Biochemist: The starting design is an antibody Fv against ribonuclease VapC from Acidobacteriota.

The target reads: MSVGRKPSVSSPVVLDTSAIVALLDEEPGADLVRSVIFNAAISAVTLAEAYSILSKRGQDGIAALSEIRFAIEHVIPFTEDQAETAGALRGPTKHAGLSLGDRACIALAIALGVELYTADRIWATLNLPCTIKLIR

The Fv reads: VH: EVQLVESGGGLVQPKGSLKLSCAASGFTFSDVWTNWVRQAPGKGLEWVARIRNKSYFYVTYYADSVKDRFTISRDDSQSMLYLQMNNLKTEDTAMYYCVRNHFQYWGQGTSVTVSS VL: DIQMTQSPASLSASVGETVTITCRASGNVRFFLAWFQQKQGKSPQLLVYNINTLADGVPSRFSGSGSGTQYSLKINSLQPEDFGSYYCQHNSELSTTFGGGTKLEIK

Predicted starting complex, target first:
Amino acid sequence: MSVGRKPSVSSPVVLDTSAIVALLDEEPGADLVRSVIFNAAISAVTLAEAYSILSKRGQDGIAALSEIRFAIEHVIPFTEDQAETAGALRGPTKHAGLSLGDRACIALAIALGVELYTADRIWATLNLPCTIKLIR
Amino acid sequence: EVQLVESGGGLVQPKGSLKLSCAASGFTFSDVWTNWVRQAPGKGLEWVARIRNKSYFYVTYYADSVKDRFTISRDDSQSMLYLQMNNLKTEDTAMYYCVRNHFQYWGQGTSVTVSS
Amino acid sequence: DIQMTQSPASLSASVGETVTITCRASGNVRFFLAWFQQKQGKSPQLLVYNINTLADGVPSRFSGSGSGTQYSLKINSLQPEDFGSYYCQHNSELSTTFGGGTKLEIK
Repeated sequence: MSVGRKPSVSSPVVLDTSAIVALLDEEPGADLVRSVIFNAAISAVTLAEAYSILSKRGQDGIAALSEIRFAIEHVIPFTEDQAETAGALRGPTKHAGLSLGDRACIALAIALGVELYTADRIWATLNLPCTIKLIR
Repeated sequence: EVQLVESGGGLVQPKGSLKLSCAASGFTFSDVWTNWVRQAPGKGLEWVARIRNKSYFYVTYYADSVKDRFTISRDDSQSMLYLQMNNLKTEDTAMYYCVRNHFQYWGQGTSVTVSS
Repeated sequence: DIQMTQSPASLSASVGETVTITCRASGNVRFFLAWFQQKQGKSPQLLVYNINTLADGVPSRFSGSGSGTQYSLKINSLQPEDFGSYYCQHNSELSTTFGGGTKLEIK
């Protein structure tokens, strides 16, 4: 038996790109993301999007993301089932301008049955089949 | 319940070898990276080694004090972590802990004494 | 590697007092700064991670703070079970470093 207080294992949360960027840029909501990051999962598509955004900032941006990726060990492949869900989300979310990357993130949260953390307020208005947690 | 149980400690002579084991249960061992941390009697904590999971190609990292003498390894099918310790020195005398990623879960430790 | 300089090395206090333990990093730790408690004869336990997030089950009298290279663990209204050793930690992909520890003793 291991020692002391044993924290229960909780369900992961999903972070979108805006949550990751908020953490890196110390935007409002960064503290909340920091508090959950060890229990976070992200889509491989979200990681690609984060690298794309941060690569425009040169090597400092890439280094910062690599440190965040170190903290997050649950990078989830984009699967055929997730692709089907992301495709089905296009119609209901097109008016809000959600990209394929956004829909891949949502598809992951749906697949895992967990909360999705985002800075993008319009996601909370879309009646998505996953719980949206605004970080700010 | 997350459990980490170390074993294999004992008394060994300088320049000898010893292999520590850690049995993991209550979580998907293959998804996480793991560490060995040691504590000499009456002293502070010293990180020893780390091994990442399969997604990161089981890459290993070592403290300078043990590099080239210790080898960390894992067996995901049996949920086991190992530390092979070669060319042991008296300063390797310590309690050795198995620790799951982000240091949230620690085993009880296994004691290693290196003494002539 | 990032060096963690922890102070004080020992501290005496009475039940009900508030104490602060500090840790200075030799370089940028981002947010990978944690605090551990170790009671005599026991394994360390995580108290605070990512600067100021309490681990599950840790009482709210514990708090972490800091930025840059200076970090603190504060314990309000000490209880008998709080006496023991405390360690700060920086964690990264390549290595993990601990502070030298602070032994908190009953006055």

How does it sit?

Structural biologist: Numbering each chain sequentially, VL lies across the target's helical residues Leu23, Arg34, Ser35 and Glu67. VH reaches target Arg69, Glu73 and His74, and both chains meet target Phe38, Phe70 and Ala71. Every structure and effect on binding here comes from computation, with no experiment behind it.

Biochemist: VL Glu93, in CDR-L3, rests against target Phe70. Should Glu93Met bind worse than the starting design?

Structural biologist: No, it is predicted to bind about the same. Methionine touches Phe70 too, apparently adding little, so the replacement is dropped.

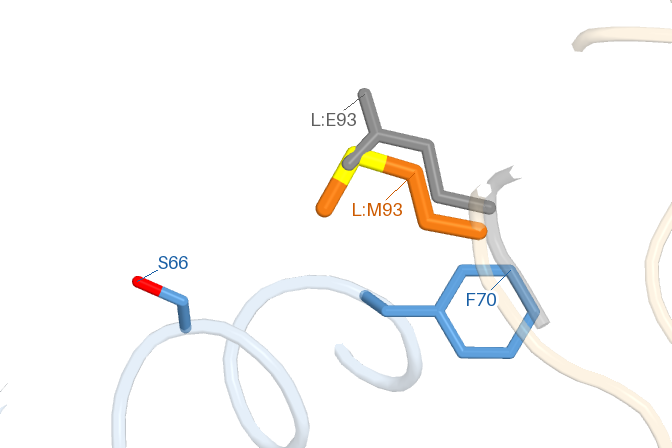
VL Glu93Met beside target Ser66 and Phe70, with the old side chain gray, the new one orange and the target blue. Throughout, dashed lines are the polar contacts of just the one model drawn; the text follows the consensus of the predictions, so the two can differ.

Biochemist: VH Asn101 grazes target Glu73, and VL Arg30 forms a salt bridge with target Glu67. Does VH Asn101His with VL Arg30Thr gain or lose affinity?

Structural biologist: It likely loses affinity, and no reliable pose emerges. Removing the salt bridge may matter, but the two replacements aren't separated.

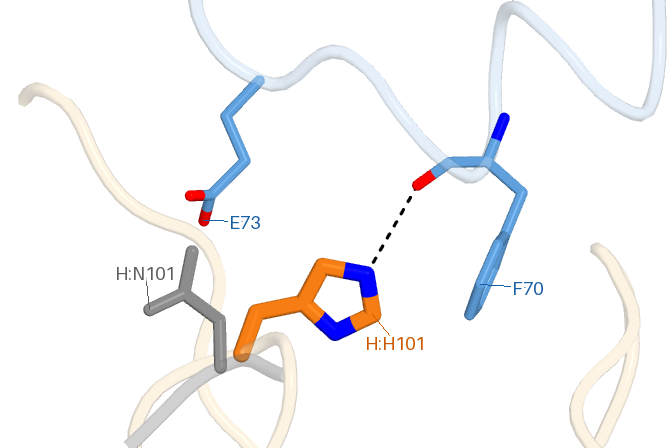
VH Asn101His near target Phe70 and Glu73.

Biochemist: VH Trp33, in CDR-H1, contacts target Phe70 and hydrogen-bonds to Glu73 through both backbone and side chain. How does Trp33Met alter recognition?

Structural biologist: Predicted recognition improves, making this the current lead. Methionine keeps the packing and the backbone bond, while VH His102 gains a bond to the Phe70 backbone. A slimmer, flexible side chain may let neighbours settle closer.

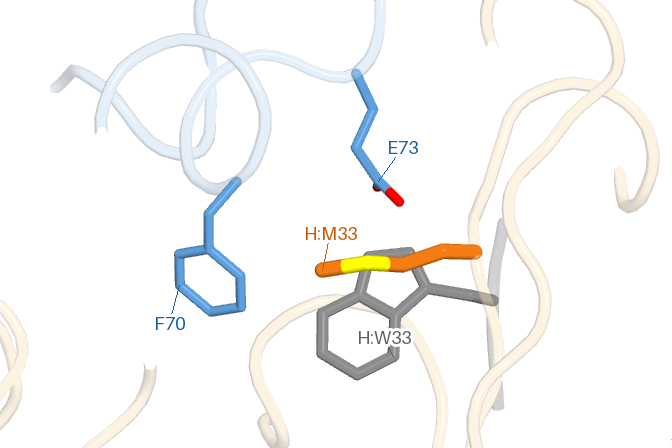
VH Trp33Met with target Phe70 and Glu73.

Biochemist: VL Phe32, in CDR-L1, lies against target Phe38, Glu67, Phe70 and Ala71. Should Phe32Met bind worse than the current lead?

Structural biologist: No, it is expected to bind better, and it becomes the lead. Methionine retains all four contacts and adds a backbone hydrogen bond to Glu67, while VL Arg30 pairs with target Asp60. A pliable hydrophobic chain seems to suit this patch better than a rigid ring.

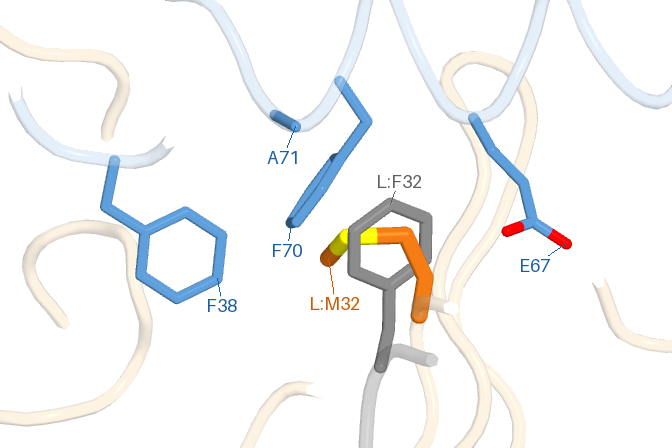
VL Phe32Met among target Phe38, Glu67, Phe70 and Ala71.

Biochemist: VH Thr28 has no steady contact, whereas VL Phe31 now touches target Leu23, Leu24, Arg34, Ile37, Glu67, Ile68 and Ala71. What happens to affinity with VH Thr28Ser plus VL Phe31Val?

Structural biologist: A large loss is predicted. Ser28 stays unengaged, and Val31 no longer reaches the leucines, Ile68 or Ala71. I suspect an underfilled hydrophobic pocket, though this pair can't establish that.

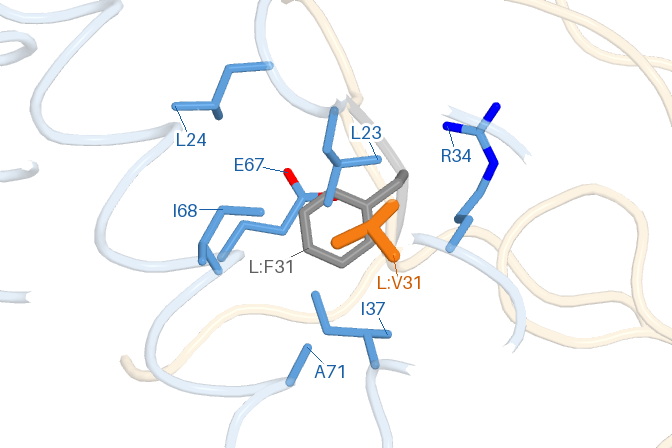
VL Phe31Val with target Leu23, Leu24, Arg34, Ile37, Glu67, Ile68 and Ala71.

Biochemist: How does VH Thr28Met alone, at that unengaged CDR-H1 position, alter recognition?

Structural biologist: It is essentially unchanged in the prediction. The longer chain finds no lasting partner either, so the lead stands.

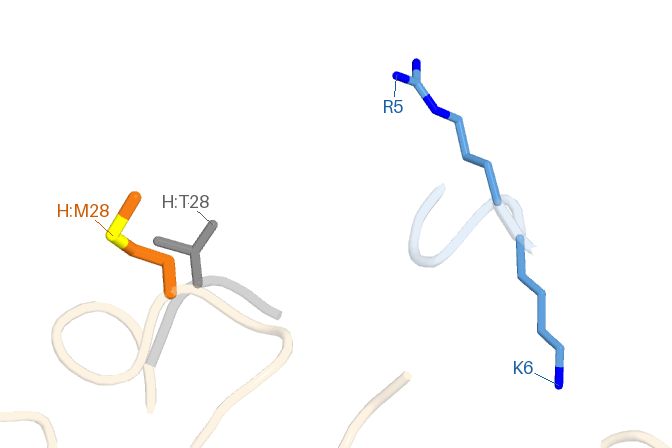
VH Thr28Met with target Arg5 and Lys6.

Biochemist: VL Glu93 now hydrogen-bonds to target Ser66 and forms a salt bridge with Arg69. Should VL Glu93Leu, together with Phe31Tyr in the pocket, bind worse?

Structural biologist: Yes, far worse by prediction. Leu93 trades those polar links for contact with Phe70, and Tyr31 loses Leu24, Ile37, Ile68 and Ala71. A hydroxyl may be unwelcome among hydrophobic residues, but either replacement could be responsible.

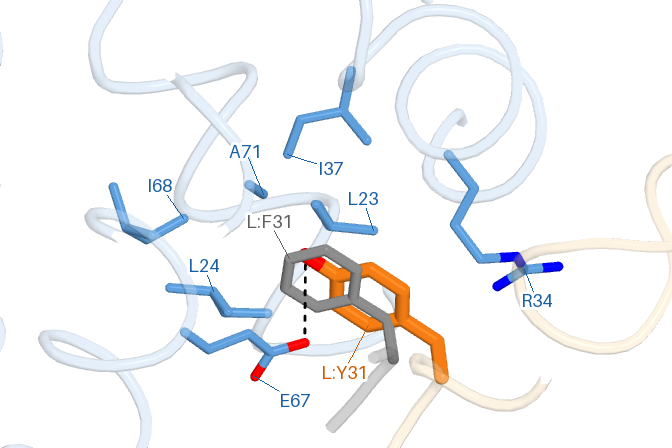
VL Phe31Tyr with target Leu23, Leu24, Arg34, Ile37, Glu67, Ile68 and Ala71.

Biochemist: VH His102, in CDR-H3, touches target Phe38, Phe70, Ala71 and Glu73, and bonds to the Ala71 backbone. Does VH His102Leu with the pocket replacement VL Phe31Asn gain or lose affinity?

Structural biologist: It likely loses a great deal, and the pose is uncertain. Leucine's side chain cannot hydrogen-bond, and asparagine is small and polar for that pocket, so both are suspect.

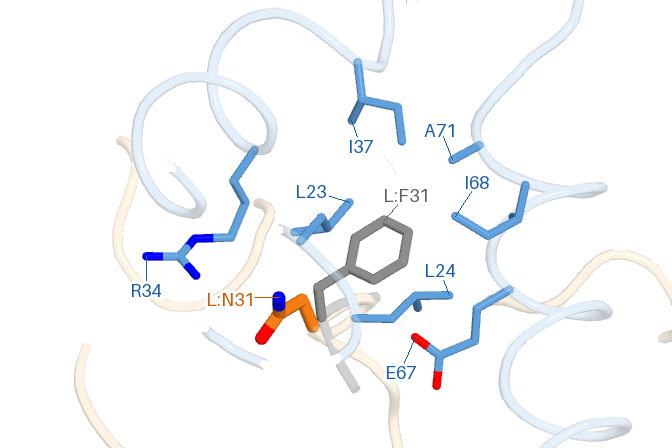
VL Phe31Asn, overlaid on the earlier design's pose, with target Leu23, Leu24, Arg34, Ile37, Glu67, Ile68 and Ala71.

Biochemist: How does VL Phe31Val, in that same pocket, alter recognition on its own?

Structural biologist: Modelled recognition worsens sharply. Valine packs only against Leu23 and Ile68, the pose shifts, and VH loses hydrogen bonds to target Arg69 and Glu73. This replacement alone is enough, suggesting that the ring anchors the whole Fv.

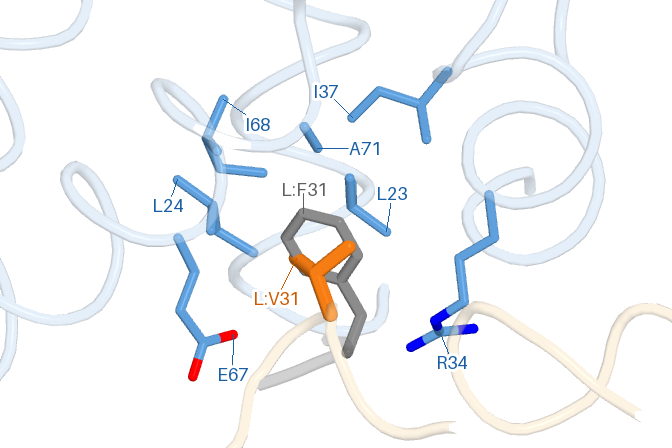
VL Phe31Val with target Leu23, Leu24, Arg34, Ile37, Glu67, Ile68 and Ala71.

Biochemist: VL Met32 sits among target Phe38, Glu67, Phe70 and Ala71. Should Met32Arg bind worse than the lead?

Structural biologist: Yes, it is predicted to bind much worse. Arginine keeps the two phenylalanines but loses Ala71 and Glu67, backbone bond included. Despite the nearby glutamate, this largely hydrophobic patch probably accommodates a charge poorly.

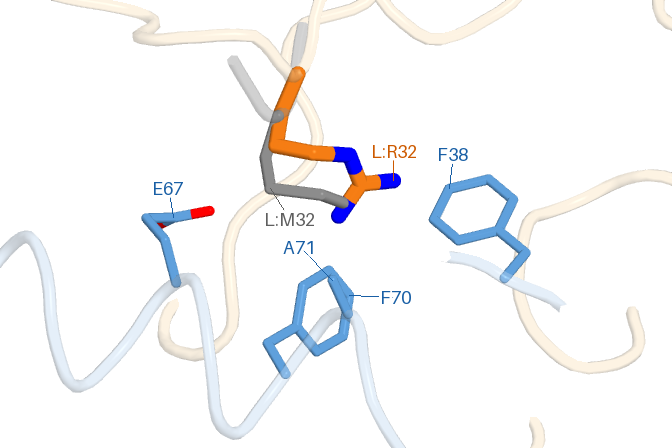
VL Met32Arg among target Phe38, Glu67, Phe70 and Ala71.

Biochemist: VH Tyr56, in CDR-H2, bonds to the backbone of target Arg69 and Ile72 and touches Arg69, Glu73 and Val75. Does VH Tyr56Pro, with VL Met32Phe restoring the original ring, gain or lose affinity?

Structural biologist: It likely loses. Proline has no steady contact, Phe32 lacks the backbone bond to Glu67, and the pose moves. Phenylalanine has already fared worse than methionine there, so proline's share is unclear.

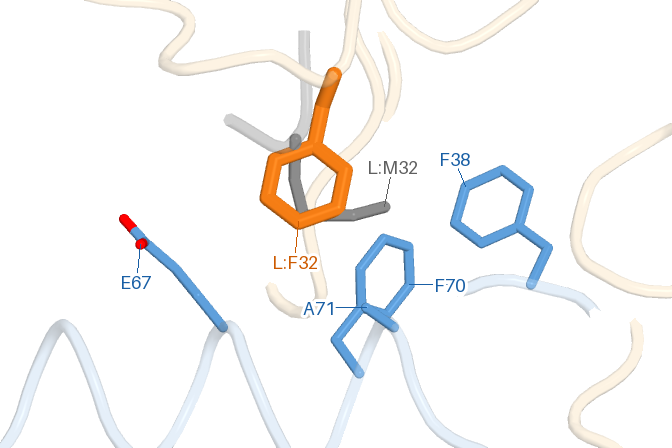
VL Met32Phe among target Phe38, Glu67, Phe70 and Ala71.

Biochemist: VL Leu94 only brushes target Ser66. How does VL Leu94Val, combined with Phe31Pro in the pocket, alter recognition?

Structural biologist: Predicted recognition deteriorates badly, with no dependable pose. Proline lacks both the ring's reach and a backbone NH, which makes it the likelier cause, though it isn't tested alone.

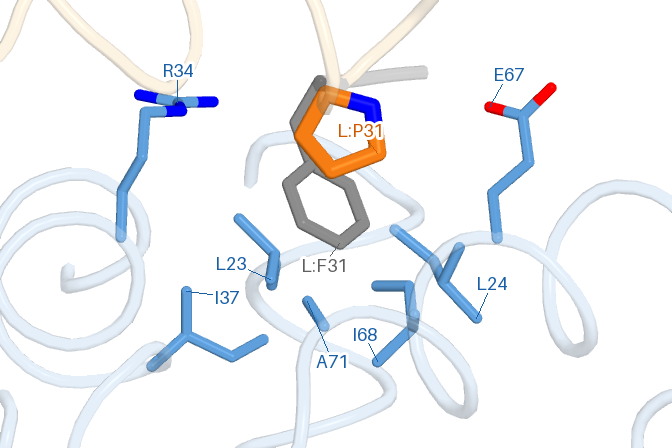
VL Phe31Pro with target Leu23, Leu24, Arg34, Ile37, Glu67, Ile68 and Ala71.

Biochemist: VL Val29 grazes target Glu67, and VH Tyr56 holds the backbone of target Arg69 and Ile72. Should VH Tyr56Arg with VL Val29Ile bind worse?

Structural biologist: No, it is expected to bind better, and both go into the lead. Arg56 keeps those backbone bonds despite the like charge of Arg69, and VH Arg52 gains a salt bridge to target Glu73. Ile29 has no steady contact. Other hydrogen bonds vanish, so the contacts don't fully explain the gain, and neither replacement can take sole credit.

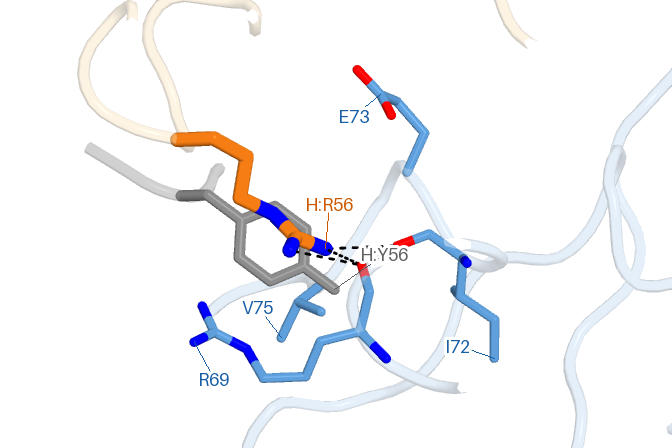
VH Tyr56Arg with target Arg69, Ile72, Glu73 and Val75.

Biochemist: VH Ser55 now only skims target Glu73. Does Ser55Pro gain or lose affinity?

Structural biologist: Likely neither. Proline has no lasting contact, and lost bonds to Glu73 may be offset by new packing elsewhere. The lead stays.

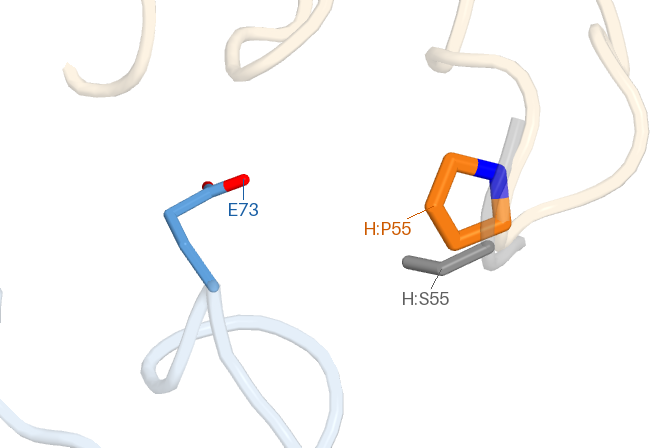
VH Ser55Pro near target Glu73.

Biochemist: VH Arg56 bonds to the target backbone, and VL Asn91 touches target Phe70. How does VH Arg56Lys with VL Asn91Ala alter recognition?

Structural biologist: It is predicted to stay about the same, and neither is kept. Lysine bonds to Arg69 and Ile72 as arginine does, and alanine still touches Phe70, so each seems an adequate stand-in.

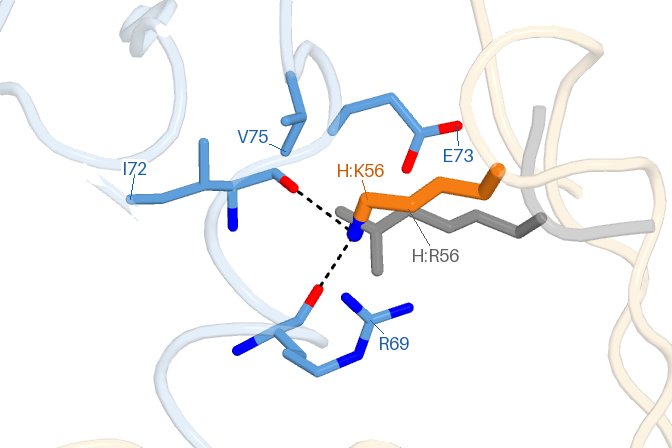
VH Arg56Lys with target Arg69, Ile72, Glu73 and Val75.

Biochemist: VH Gln104, in CDR-H3, hardly reaches target Phe38. Should Gln104Asp bind worse?

Structural biologist: No, about the same is expected, so the lead holds. Aspartate touches target Lys6, but VH Met33 and His102 lose hydrogen bonds, perhaps cancelling any benefit.

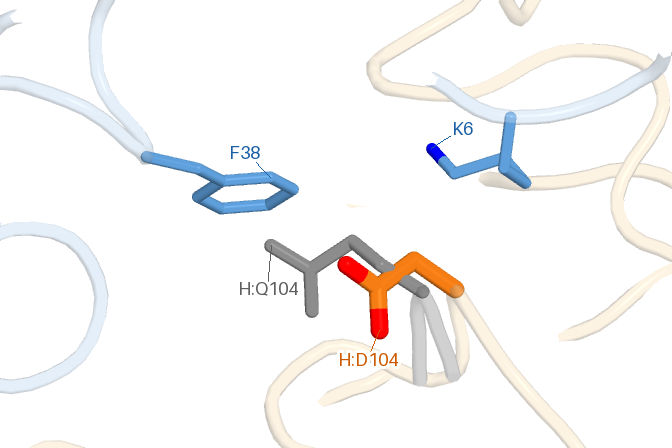
VH Gln104Asp with target Lys6 and Phe38.

Biochemist: VL Thr53, in CDR-L2, rests on target Ser35, and VL Asn91 on Phe70. Does Thr53Val with Asn91Gly gain or lose affinity?

Structural biologist: It likely gains, and both are kept. Valine adds contact with target Arg34, glycine nearly withdraws from Phe70, and VH Arg52 bonds to the backbone of target Arg69 and Ile72. Extra packing or extra room could be responsible; the pair leaves that open.

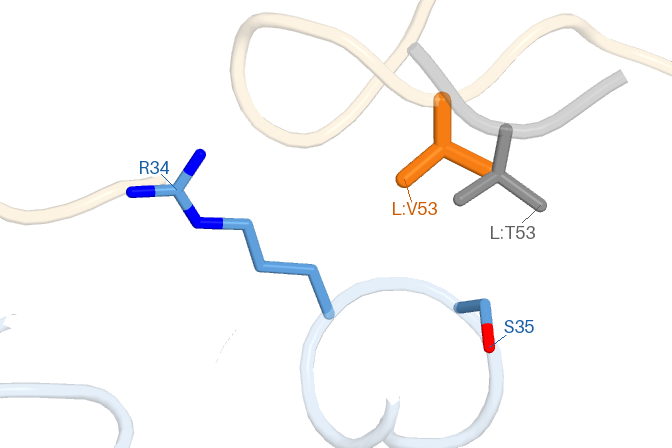
VL Thr53Val with target Arg34 and Ser35.

Biochemist: Which design comes out best overall?

Structural biologist: That last mutant, predicted to bind far better than the start, with a confidently modelled interface. It carries VH Trp33Met and Tyr56Arg, and VL Val29Ile, Phe32Met, Thr53Val and Asn91Gly.

Its sequence is: VH: EVQLVESGGGLVQPKGSLKLSCAASGFTFSDVMTNWVRQAPGKGLEWVARIRNKSRFYVTYYADSVKDRFTISRDDSQSMLYLQMNNLKTEDTAMYYCVRNHFQYWGQGTSVTVSS VL: DIQMTQSPASLSASVGETVTITCRASGNIRFMLAWFQQKQGKSPQLLVYNINVLADGVPSRFSGSGSGTQYSLKINSLQPEDFGSYYCQHGSELSTTFGGGTKLEIK

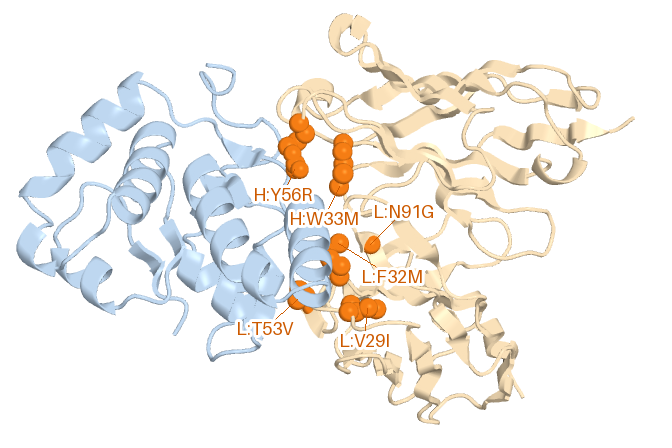
The whole final complex, with the target pale blue, the binder pale orange and side chains that differ from the start as orange spheres.

Biochemist: So what does this target want from a binder?

Structural biologist: The predictions favor phenylalanine at VL 31, filling the pocket formed by target Leu23, Leu24, Ile37, Ile68 and Ala71. They favor methionine over the original aromatics at VL 32 and VH 33, on either side of target Phe70.

Around that core, the best design supplies hydrogen-bond donors to the target backbone from Arg69 to Ala71 and Ile72: VH His102, Arg52 and Arg56, where lysine also appears to serve. VL Arg30 and Glu93 pair with target Asp60 and Arg69, although their individual worth is unproven. Valine at VL 53 and glycine at VL 91 are favored as a pair, while the replacements tried singly at VH 28, 55 and 104 change little.

The predictions argue against arginine at VL 32 and against shrinking VL 31. Every mutant that gives up that phenylalanine, even for tyrosine, is predicted to bind far worse.